Designing a minibinder against a DUF3630 domain-containing protein from Alteromonadaceae

Target: MQQLTAEALKQQASRQDELILLAFPLPDTPARANQFANRLGVVLDAVPQPPEWGADRMQVIYSAGELRFLLCIEWLCDAMWLEPAGGAASNTDTLWQHISSK

Starting binder: SNGRISRRDSVQLRLLYRIAREAFERFRRRSGNEEAIRRAAGLVEQLEAAAESPSASAPERFFDALRQLMDIIRNA

Structure prediction before any mutation:
Amino acid sequence: MQQLTAEALKQQASRQDELILLAFPLPDTPARANQFANRLGVVLDAVPQPPEWGADRMQVIYSAGELRFLLCIEWLCDAMWLEPAGGAASNTDTLWQHISSK
Amino acid sequence: SNGRISRRDSVQLRLLYRIAREAFERFRRRSGNEEAIRRAAGLVEQLEAAAESPSASAPERFFDALRQLMDIIRNA
């Protein structure tokens, strides 16, 4: 996928438990992971904070008005997901509706 | 620390446990290596215990076991 679009995001997103799984191939370099995170912010009209890295994981916090959420990538399991990042206004239903409106 | 896992970390560990358990089930069906299967099954039990643990140390134990499990699955 050369560039993430709102249509691709909605097609690849599915709700599981309290999280939203993203069925994209994982970026294979830190630069590509940063590019994906930045593009996601554009698609979701959300402002990213700098990425936080672990050994096999990355996490980015976003703000879109009162909505706060995380992008999480975990390379051991090849998992990528979004989750709400706390606050009364930030839950999985609100995040899902935000994604669906794009 | 403070001794308790955050709710957010606990939710992430439960997701990753389900993904890892499915990877183990696929490995068990394809592998003829009973020793590797037994070792991997033990690690899946450790993942489950860590994902259910209220302890702030649970994420470290979880990811240590996850790395070992995925090494077995990828190398066997």
């Amino acid at each position: 996928m050369q560039q993430l679009t709102a249509e691709a995001l909605k097609q690849q997103a599915s709700r599981q438990d309290e999280l939203i799984l993203l069925a994209f191939p994982l970026p294979d370099t830190p630069a590509r992971a940063n590019q994906f995170a930045n593009r996601l912010g554009v698609v979701l009209d959300a402002v990213p904070q700098p990425p936080e890295w672990g050994a096999d994981r990355m996490q980015v916090i976003y703000s879109a008005g009162e909505l706060r959420f995380l992008l999480c990538i975990e390379w051991l399991c090849d998992a990528m997901w979004l989750e709400p990042a706390g606050g009364a206004a930030s839950n999985t239903d609100t995040l899902w509706q935000h994604i669906s409106s794009k | 620390s403070n001794g308790r896992i955050s709710r957010r970390d606990s939710v992430q560990l439960r997701l990753l446990y389900r993904i890892a358990r499915e990877a183990f089930e696929r490995f068990r069906r394809r592998s003829g290596n009973e020793e590797a299967i037994r070792r991997a099954a033990g690690l899946v039990e450790q993942l489950e215990a860590a994902a259910e643990s209220p302890s702030a140390s649970a994420p470290e134990r979880f990811f240590d076991a996850l790395r070992q499990l995925m090494d077995i699955i990828r190398n066997a």

Every structure and binding effect here comes from computer prediction, so each is a plausible estimate and none has been measured.

Mutant 1. Q: What does V11M+F63S do to the starting binder, our first parent?

A: Predicted binding is reduced. On binder helix 1, Val11 touches the target's Glu18 and Leu19, whereas methionine keeps only Glu18. On helix 3, little Ser63 loses the phenyl ring's contact with target Arg57, and Met70 leaves target Leu76. The loss of nonpolar packing may be the cost. The parent stays.

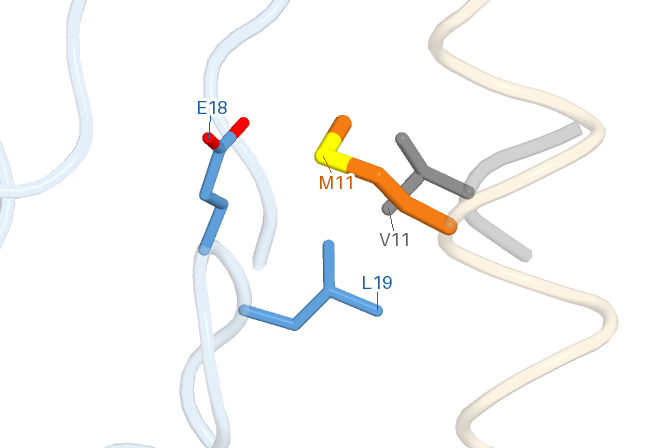
V11M beside target Glu18 and Leu19, with the old side chain gray, the new one orange and target residues blue. Dashes in these pictures mark polar contacts in a single prediction; a bond that most other predictions lack is treated as absent in the text.

Mutant 2. Q: How does Q12W+F63E fare?

A: Predicted affinity falls. The parent's Gln12, on helix 1, lies against target Trp81 and hydrogen-bonds to Glu83. Tryptophan trades Glu83 for contact with Arg57, while binder Glu63 replaces ring packing on that arginine with a salt bridge. Pairing charges apparently does not make up for what is lost, and neither edit is kept.

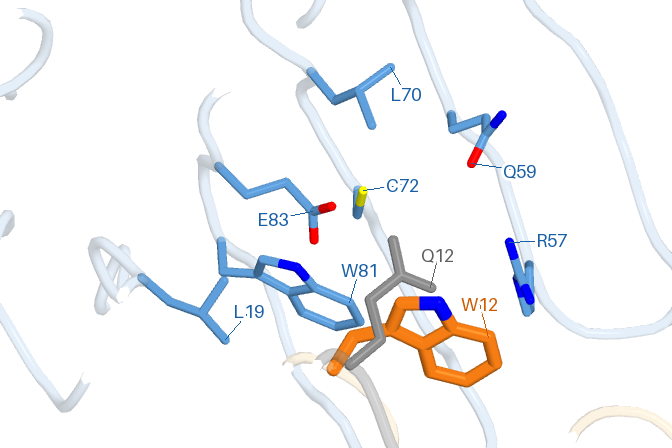
Q12W among target residues including Arg57, Trp81 and Glu83.

Mutant 3. Q: What if two arginines turn nonpolar, in R18L+R67M?

A: The predicted effect is strongly negative. Binder Arg18 and Arg67 form salt bridges with the target's loop residues Asp17 and Asp56, respectively, which neutral side chains cannot do. The mutant has no reliable docking position, so its own contacts cannot be read. Both arginines stay.

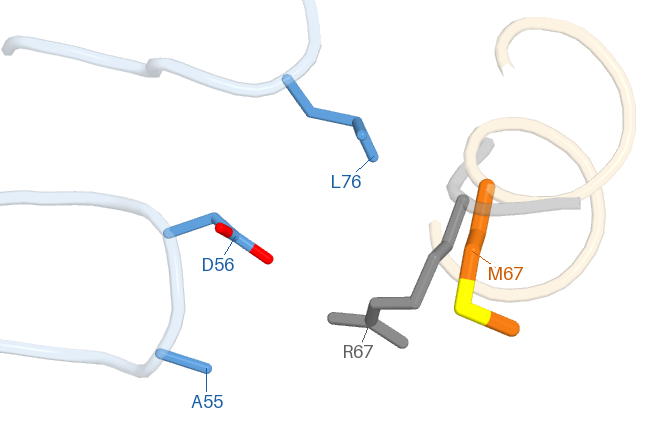
R67M with target Ala55, Asp56 and Leu76.

Mutant 4. Q: And L15F+A23K, both on helix 1?

A: Predicted binding is improved. Binder Leu15 sits on the target's strand residues Leu19, Leu21 and Trp81. Phenylalanine keeps Leu19 and Trp81, a nonpolar surface that plausibly suits a ring. Where Ala23 has no lasting contact, the longer lysine reaches target Cys77 and hydrogen-bonds to its backbone. Binder Arg67 also gains target Leu76. Either edit could be responsible, and both enter the new parent.

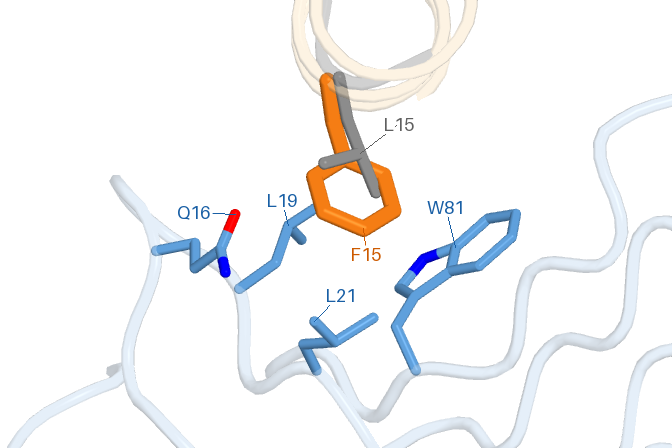
L15F with target Gln16, Leu19, Leu21 and Trp81.

Mutant 5. Q: What comes of R7Y+R18K?

A: Predicted binding is essentially unchanged. Near the start of helix 1, Tyr7 replaces arginine's salt bridge to target Glu18 with a hydrogen bond and packing. Binder Lys18, still positive, preserves the bridge to target Asp17, and Leu16 picks up target Cys77. These may be even trades or opposing effects. The parent stays.

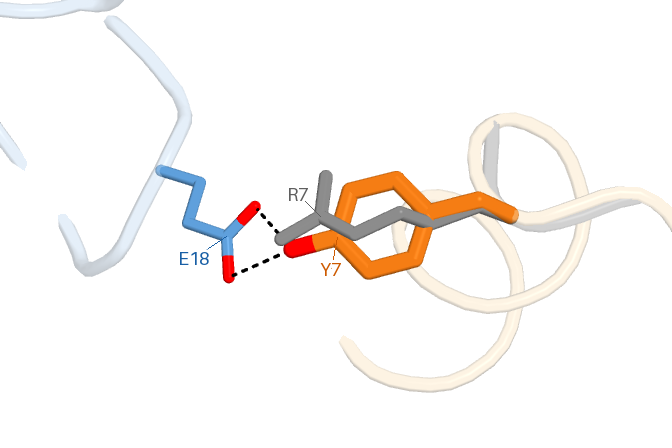
R7Y beside target Glu18.

Mutant 6. Q: What about the same tyrosine in R7Y+R30E?

A: Predicted affinity rises. Binder Tyr7 again hydrogen-bonds to target Glu18 and rests against it, and Leu16 again gains Cys77, while binder Arg8 loses target Leu70. Position 30, farther along helix 1, has no stable target contact with either residue. The difference from mutant 5 could come from keeping Arg18 or from the charge reversal at 30, and the contacts do not say which. This becomes the parent.

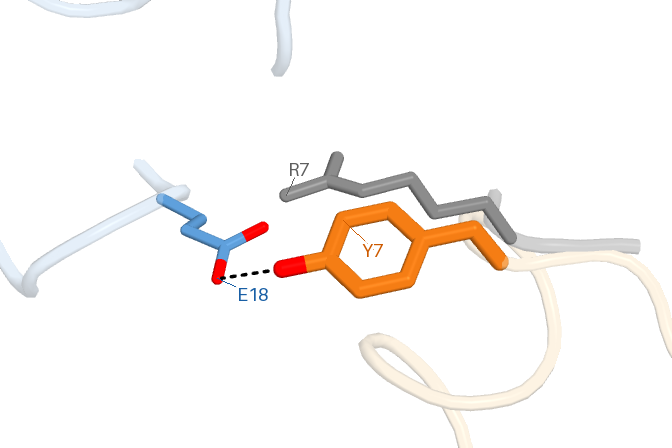
R7Y and target Glu18 in the R7Y+R30E mutant.

Mutant 7. Q: How do the β-branched residues of L16V+F63I do?

A: The mutant is predicted to bind much more weakly. Binder Leu16 spans target Glu74, Cys77 and Trp81, but the shorter valine reaches only Trp81. Binder Ile63 loses Arg57 and merely grazes target Leu76. Binder Ile5 finds target Glu52, Trp53 and Arg57 while Tyr7 and Met70 lose their partners, suggesting that the binder shifts. Both edits are dropped.

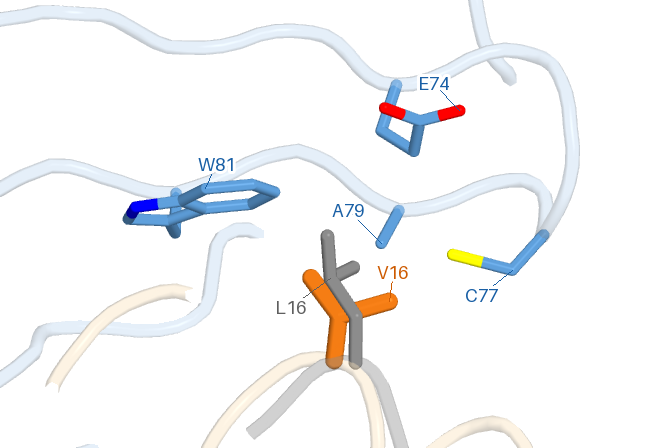
L16V with target Glu74, Cys77, Ala79 and Trp81.

Mutant 8. Q: What does Q12K+R67A bring?

A: Predicted binding is sharply reduced. Binder Lys12 keeps target Trp81 but loses glutamine's contacts with Glu83, forming no salt bridge despite its opposite charge. Binder Ala67 cannot pair with target Asp56 and scarcely reaches Leu76. Either loss may matter, and the parent stands.

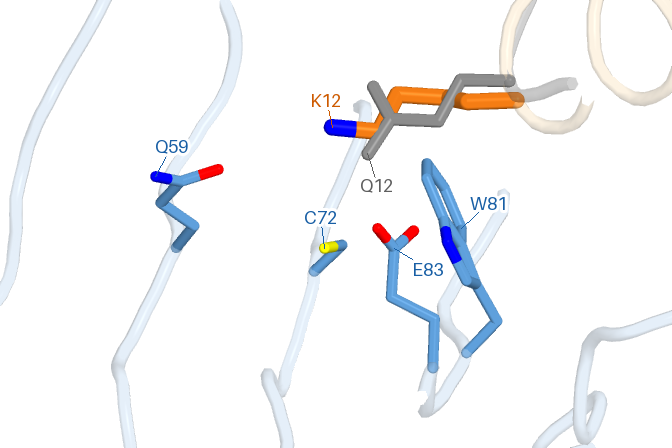
Q12K with target Gln59, Cys72, Trp81 and Glu83.

Mutant 9. Q: And I19Y+L66K?

A: The pair is expected to hurt badly. Binder Ile19 and Leu66 meet the same target loop from different helices, Ile19 at Cys77 and Leu66 at Leu76 and Cys77. A bulky ring could crowd this nonpolar junction, and lysine could bury an unpaired charge. With no dependable complex predicted, these remain inferences. Neither edit is kept.

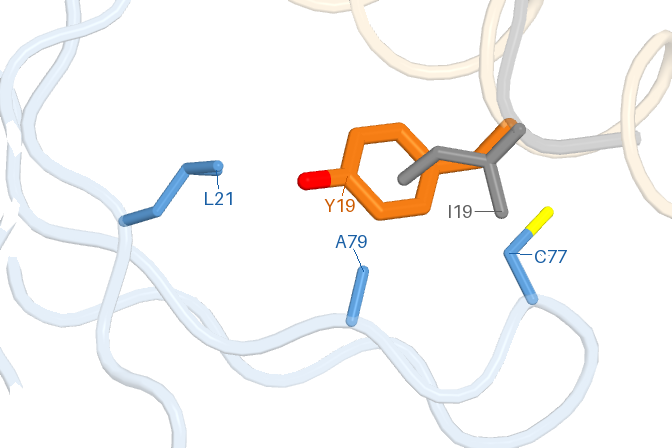
I19Y with target Leu21, Cys77 and Ala79.

Mutant 10. Q: What happens on helix 1 with A20M+K23L?

A: Predicted affinity falls. Binder Met20 settles on target Cys77, which alanine only brushes. However, Leu23 loses lysine's contact with that cysteine, Ile19 loses it too, and Arg67 parts from target Asp56. The methionine may displace its neighbours, or leucine may lack the reach. We keep the parent.

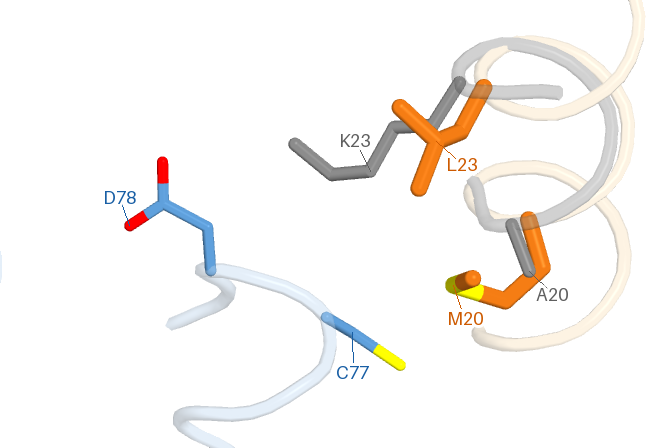
K23L and A20M with target Cys77 and Asp78.

Mutant 11. Q: How does Y7L+F63Y compare?

A: Predicted binding is reduced. Binder Leu7 has no hydroxyl to offer target Glu18 and does not stay against it. Binder Tyr63 lies on target Arg57, as phenylalanine does. The contacts point toward position 7, though the edits are not tested separately. The parent stays.

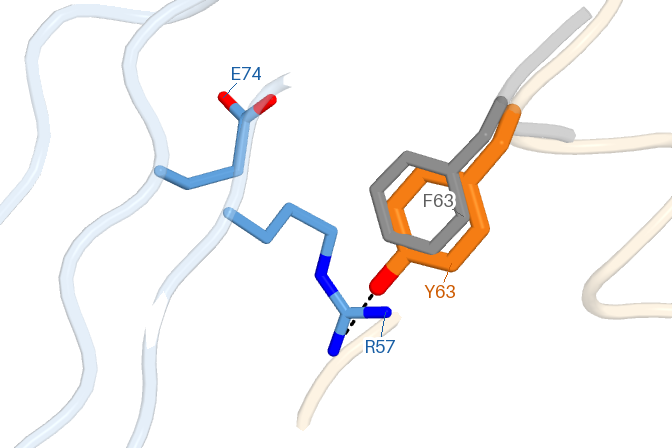
F63Y with target Arg57 and Glu74.

Mutant 12. Q: What follows from R8K+F63D?

A: Predicted affinity falls steeply. The parent's Arg8, on helix 1, forms salt bridges with target Glu18 and Glu83. Lysine has the charge but not the broad guanidinium group, and holds neither. Binder Asp63 hardly meets target Arg57, and Tyr7 leaves Glu18. A new hydrogen bond from binder Gln12 to target Gln59 apparently cannot compensate, and the mutant is discarded.

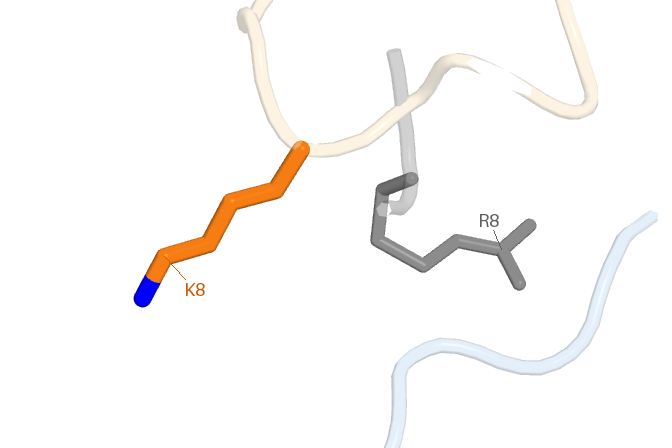
R8K with the old binder overlaid on the new pose and no target residue near enough to draw.

Mutant 13. Q: What do the aromatics of Q12Y+A20W do?

A: Predicted binding is greatly reduced. In the parent, Gln12 fits against target Trp81 and Glu83, and Ala20 just grazes Cys77. Large rings might crowd either spot, but the predicted placement is too uncertain to show it. The parent stands.

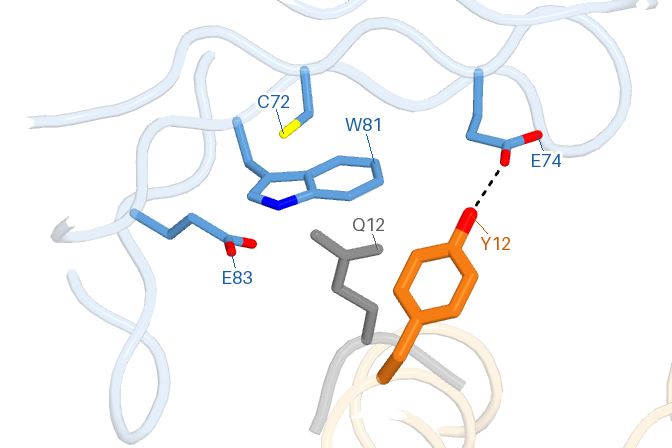
Q12Y with target Cys72, Glu74, Trp81 and Glu83.

Mutant 14. Q: And two serines, V11S+M70S?

A: This mutant is predicted to bind far more weakly. Binder Ser11 loses valine's contact with target Glu18. On helix 3, Ser70 still touches target Leu76, but offers much less nonpolar surface than methionine. A contact can survive and probably be worth less. Both edits are dropped.

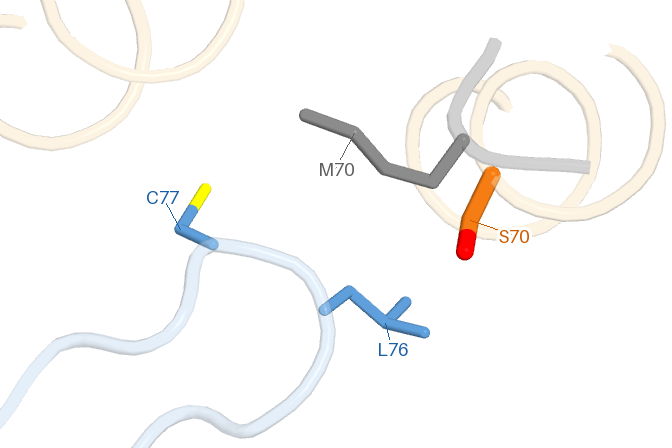
M70S with target Leu76 and Cys77.

Mutant 15. Q: How about two methionines, K23M+F63M?

A: The predicted effect is large and negative. Binder Lys23 rests on target Cys77 and Phe63 on Arg57. Met23 only skims Cys77, and Met63 only skims Arg57, Glu74 and Leu76. A flexible nonpolar chain seems a poor substitute for lysine's polar tip or a flat ring. The parent stays.

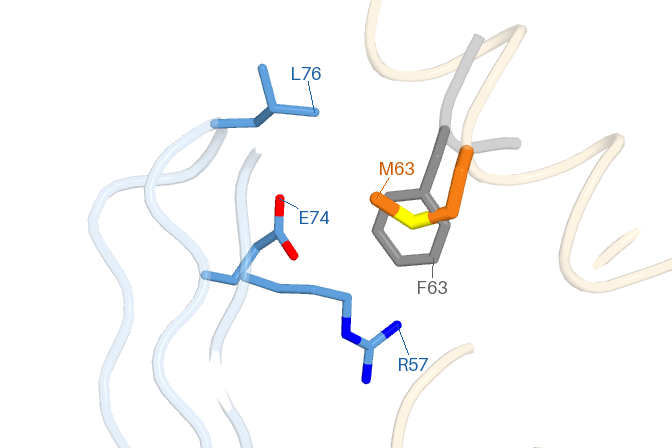
F63M with target Arg57, Glu74 and Leu76.

Mutant 16. Q: Where does Y7T+R67L lead?

A: Predicted binding is reduced. Binder Thr7 has a hydroxyl but appears too short to reach target Glu18 as tyrosine does. Binder Leu67 exchanges the Asp56 salt bridge for packing on target Leu76, and Arg8 regains target Leu70. That packing seems not to cover the losses, so neither edit is kept.

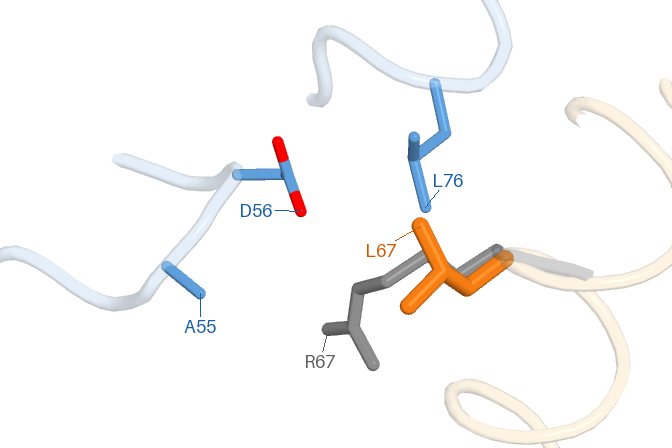
R67L with target Ala55, Asp56 and Leu76.

Mutant 17. Q: What if we add charges, with F15E+M70K?

A: Predicted affinity drops sharply, and no trustworthy pose emerges. The parent's Phe15 covers target Gln16, Leu19 and Trp81, and Met70 covers Leu76. Charged groups would have to shed water against these largely nonpolar surfaces, a likely penalty. The parent stands.

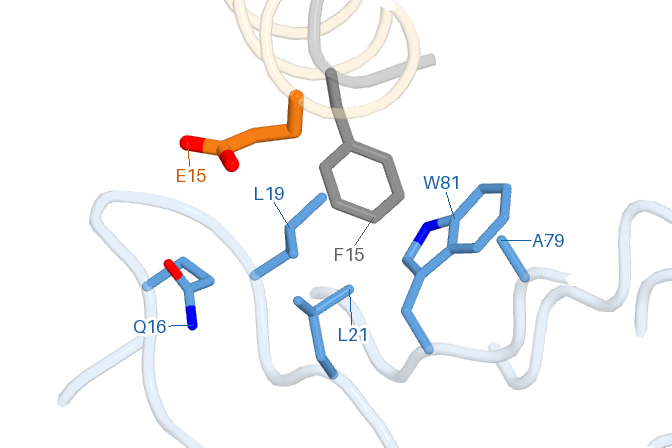
F15E with target Gln16, Leu19, Leu21, Ala79 and Trp81.

Mutant 18. Q: What is the effect of L16A+F63L?

A: The edits are expected to hurt severely. Alanine removes most of the binder side chain that meets target Glu74, Cys77 and Trp81, and leucine removes the ring lying on Arg57. The binder cannot be placed with confidence. As in mutant 7, a shorter 16 comes with a nonaromatic 63, so their effects cannot be separated. The parent stays.

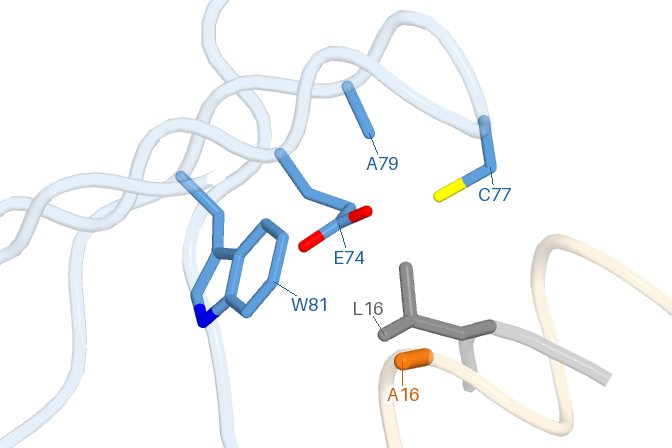
L16A with target Glu74, Cys77, Ala79 and Trp81.

Mutant 19. Q: What do we get from Q12I+F63Y?

A: The mutant is predicted to bind more tightly. Binder Ile12 gives up target Glu83 but keeps a compact nonpolar side chain on Trp81, so glutamine's hydrogen bond appears dispensable. Binder Tyr63 stays on target Arg57. Elsewhere, binder Arg8 gains a hydrogen bond to target Gln59 and Arg74 one to the Leu76 backbone, while Met70 moves from Leu76 to Cys77 and Leu16 loses Glu74 and Cys77. Tyr63 also appears in mutant 11 with a different partner, so neither edit can claim the credit alone. Both are carried forward.

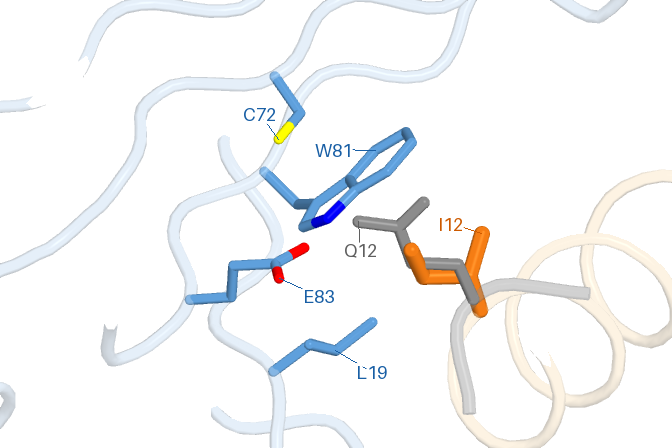
Q12I with target Leu19, Cys72, Trp81 and Glu83.

The best design is mutant 19, which carries R7Y+Q12I+L15F+A23K+R30E+F63Y. Its interface is modelled with confidence, and its predicted binding is far better than the starting binder's.

Final binder: SNGRISYRDSVILRFLYRIAREKFERFRRESGNEEAIRRAAGLVEQLEAAAESPSASAPERFYDALRQLMDIIRNA

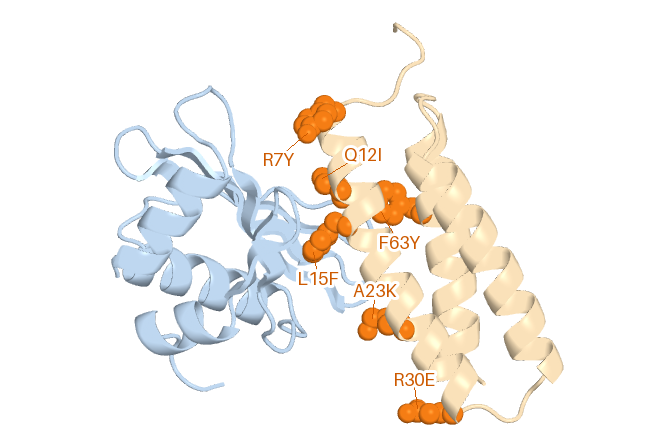
The whole final complex, with the target pale blue, the binder pale orange and side chains that differ from the start as orange spheres.

What, then, does this target want? Every mutant pairs two edits, so the preferences at single positions are inferred. The predictions favor nonpolar residues on binder helix 1 over the target's Leu19, Leu21 and Trp81: Val11, a compact Ile12, an aromatic Phe15 and a full-length Leu16. They also favor surrounding the target's Leu76 and Cys77 with binder Ile19, Leu66, Met70 and the long Lys23, leaving Ala20 small. At binder position 63, they prefer phenylalanine or tyrosine against target Arg57.

Around this core, the predictions favor polar partners for the target's acidic residues: binder Tyr7 for Glu18, Arg8 for Glu83, a positive residue at 18 for Asp17, and Arg74 for Asp78 and the backbone of Trp75 and Leu76. Binder Arg67 is also favored, although in the final model it rests on target Leu76 without its Asp56 salt bridge. The predictions argue against charges at binder positions 15, 66 and 70, large rings at 12, 19 and 20, smaller side chains at 11, 16 and 70, and removing the ring at 63.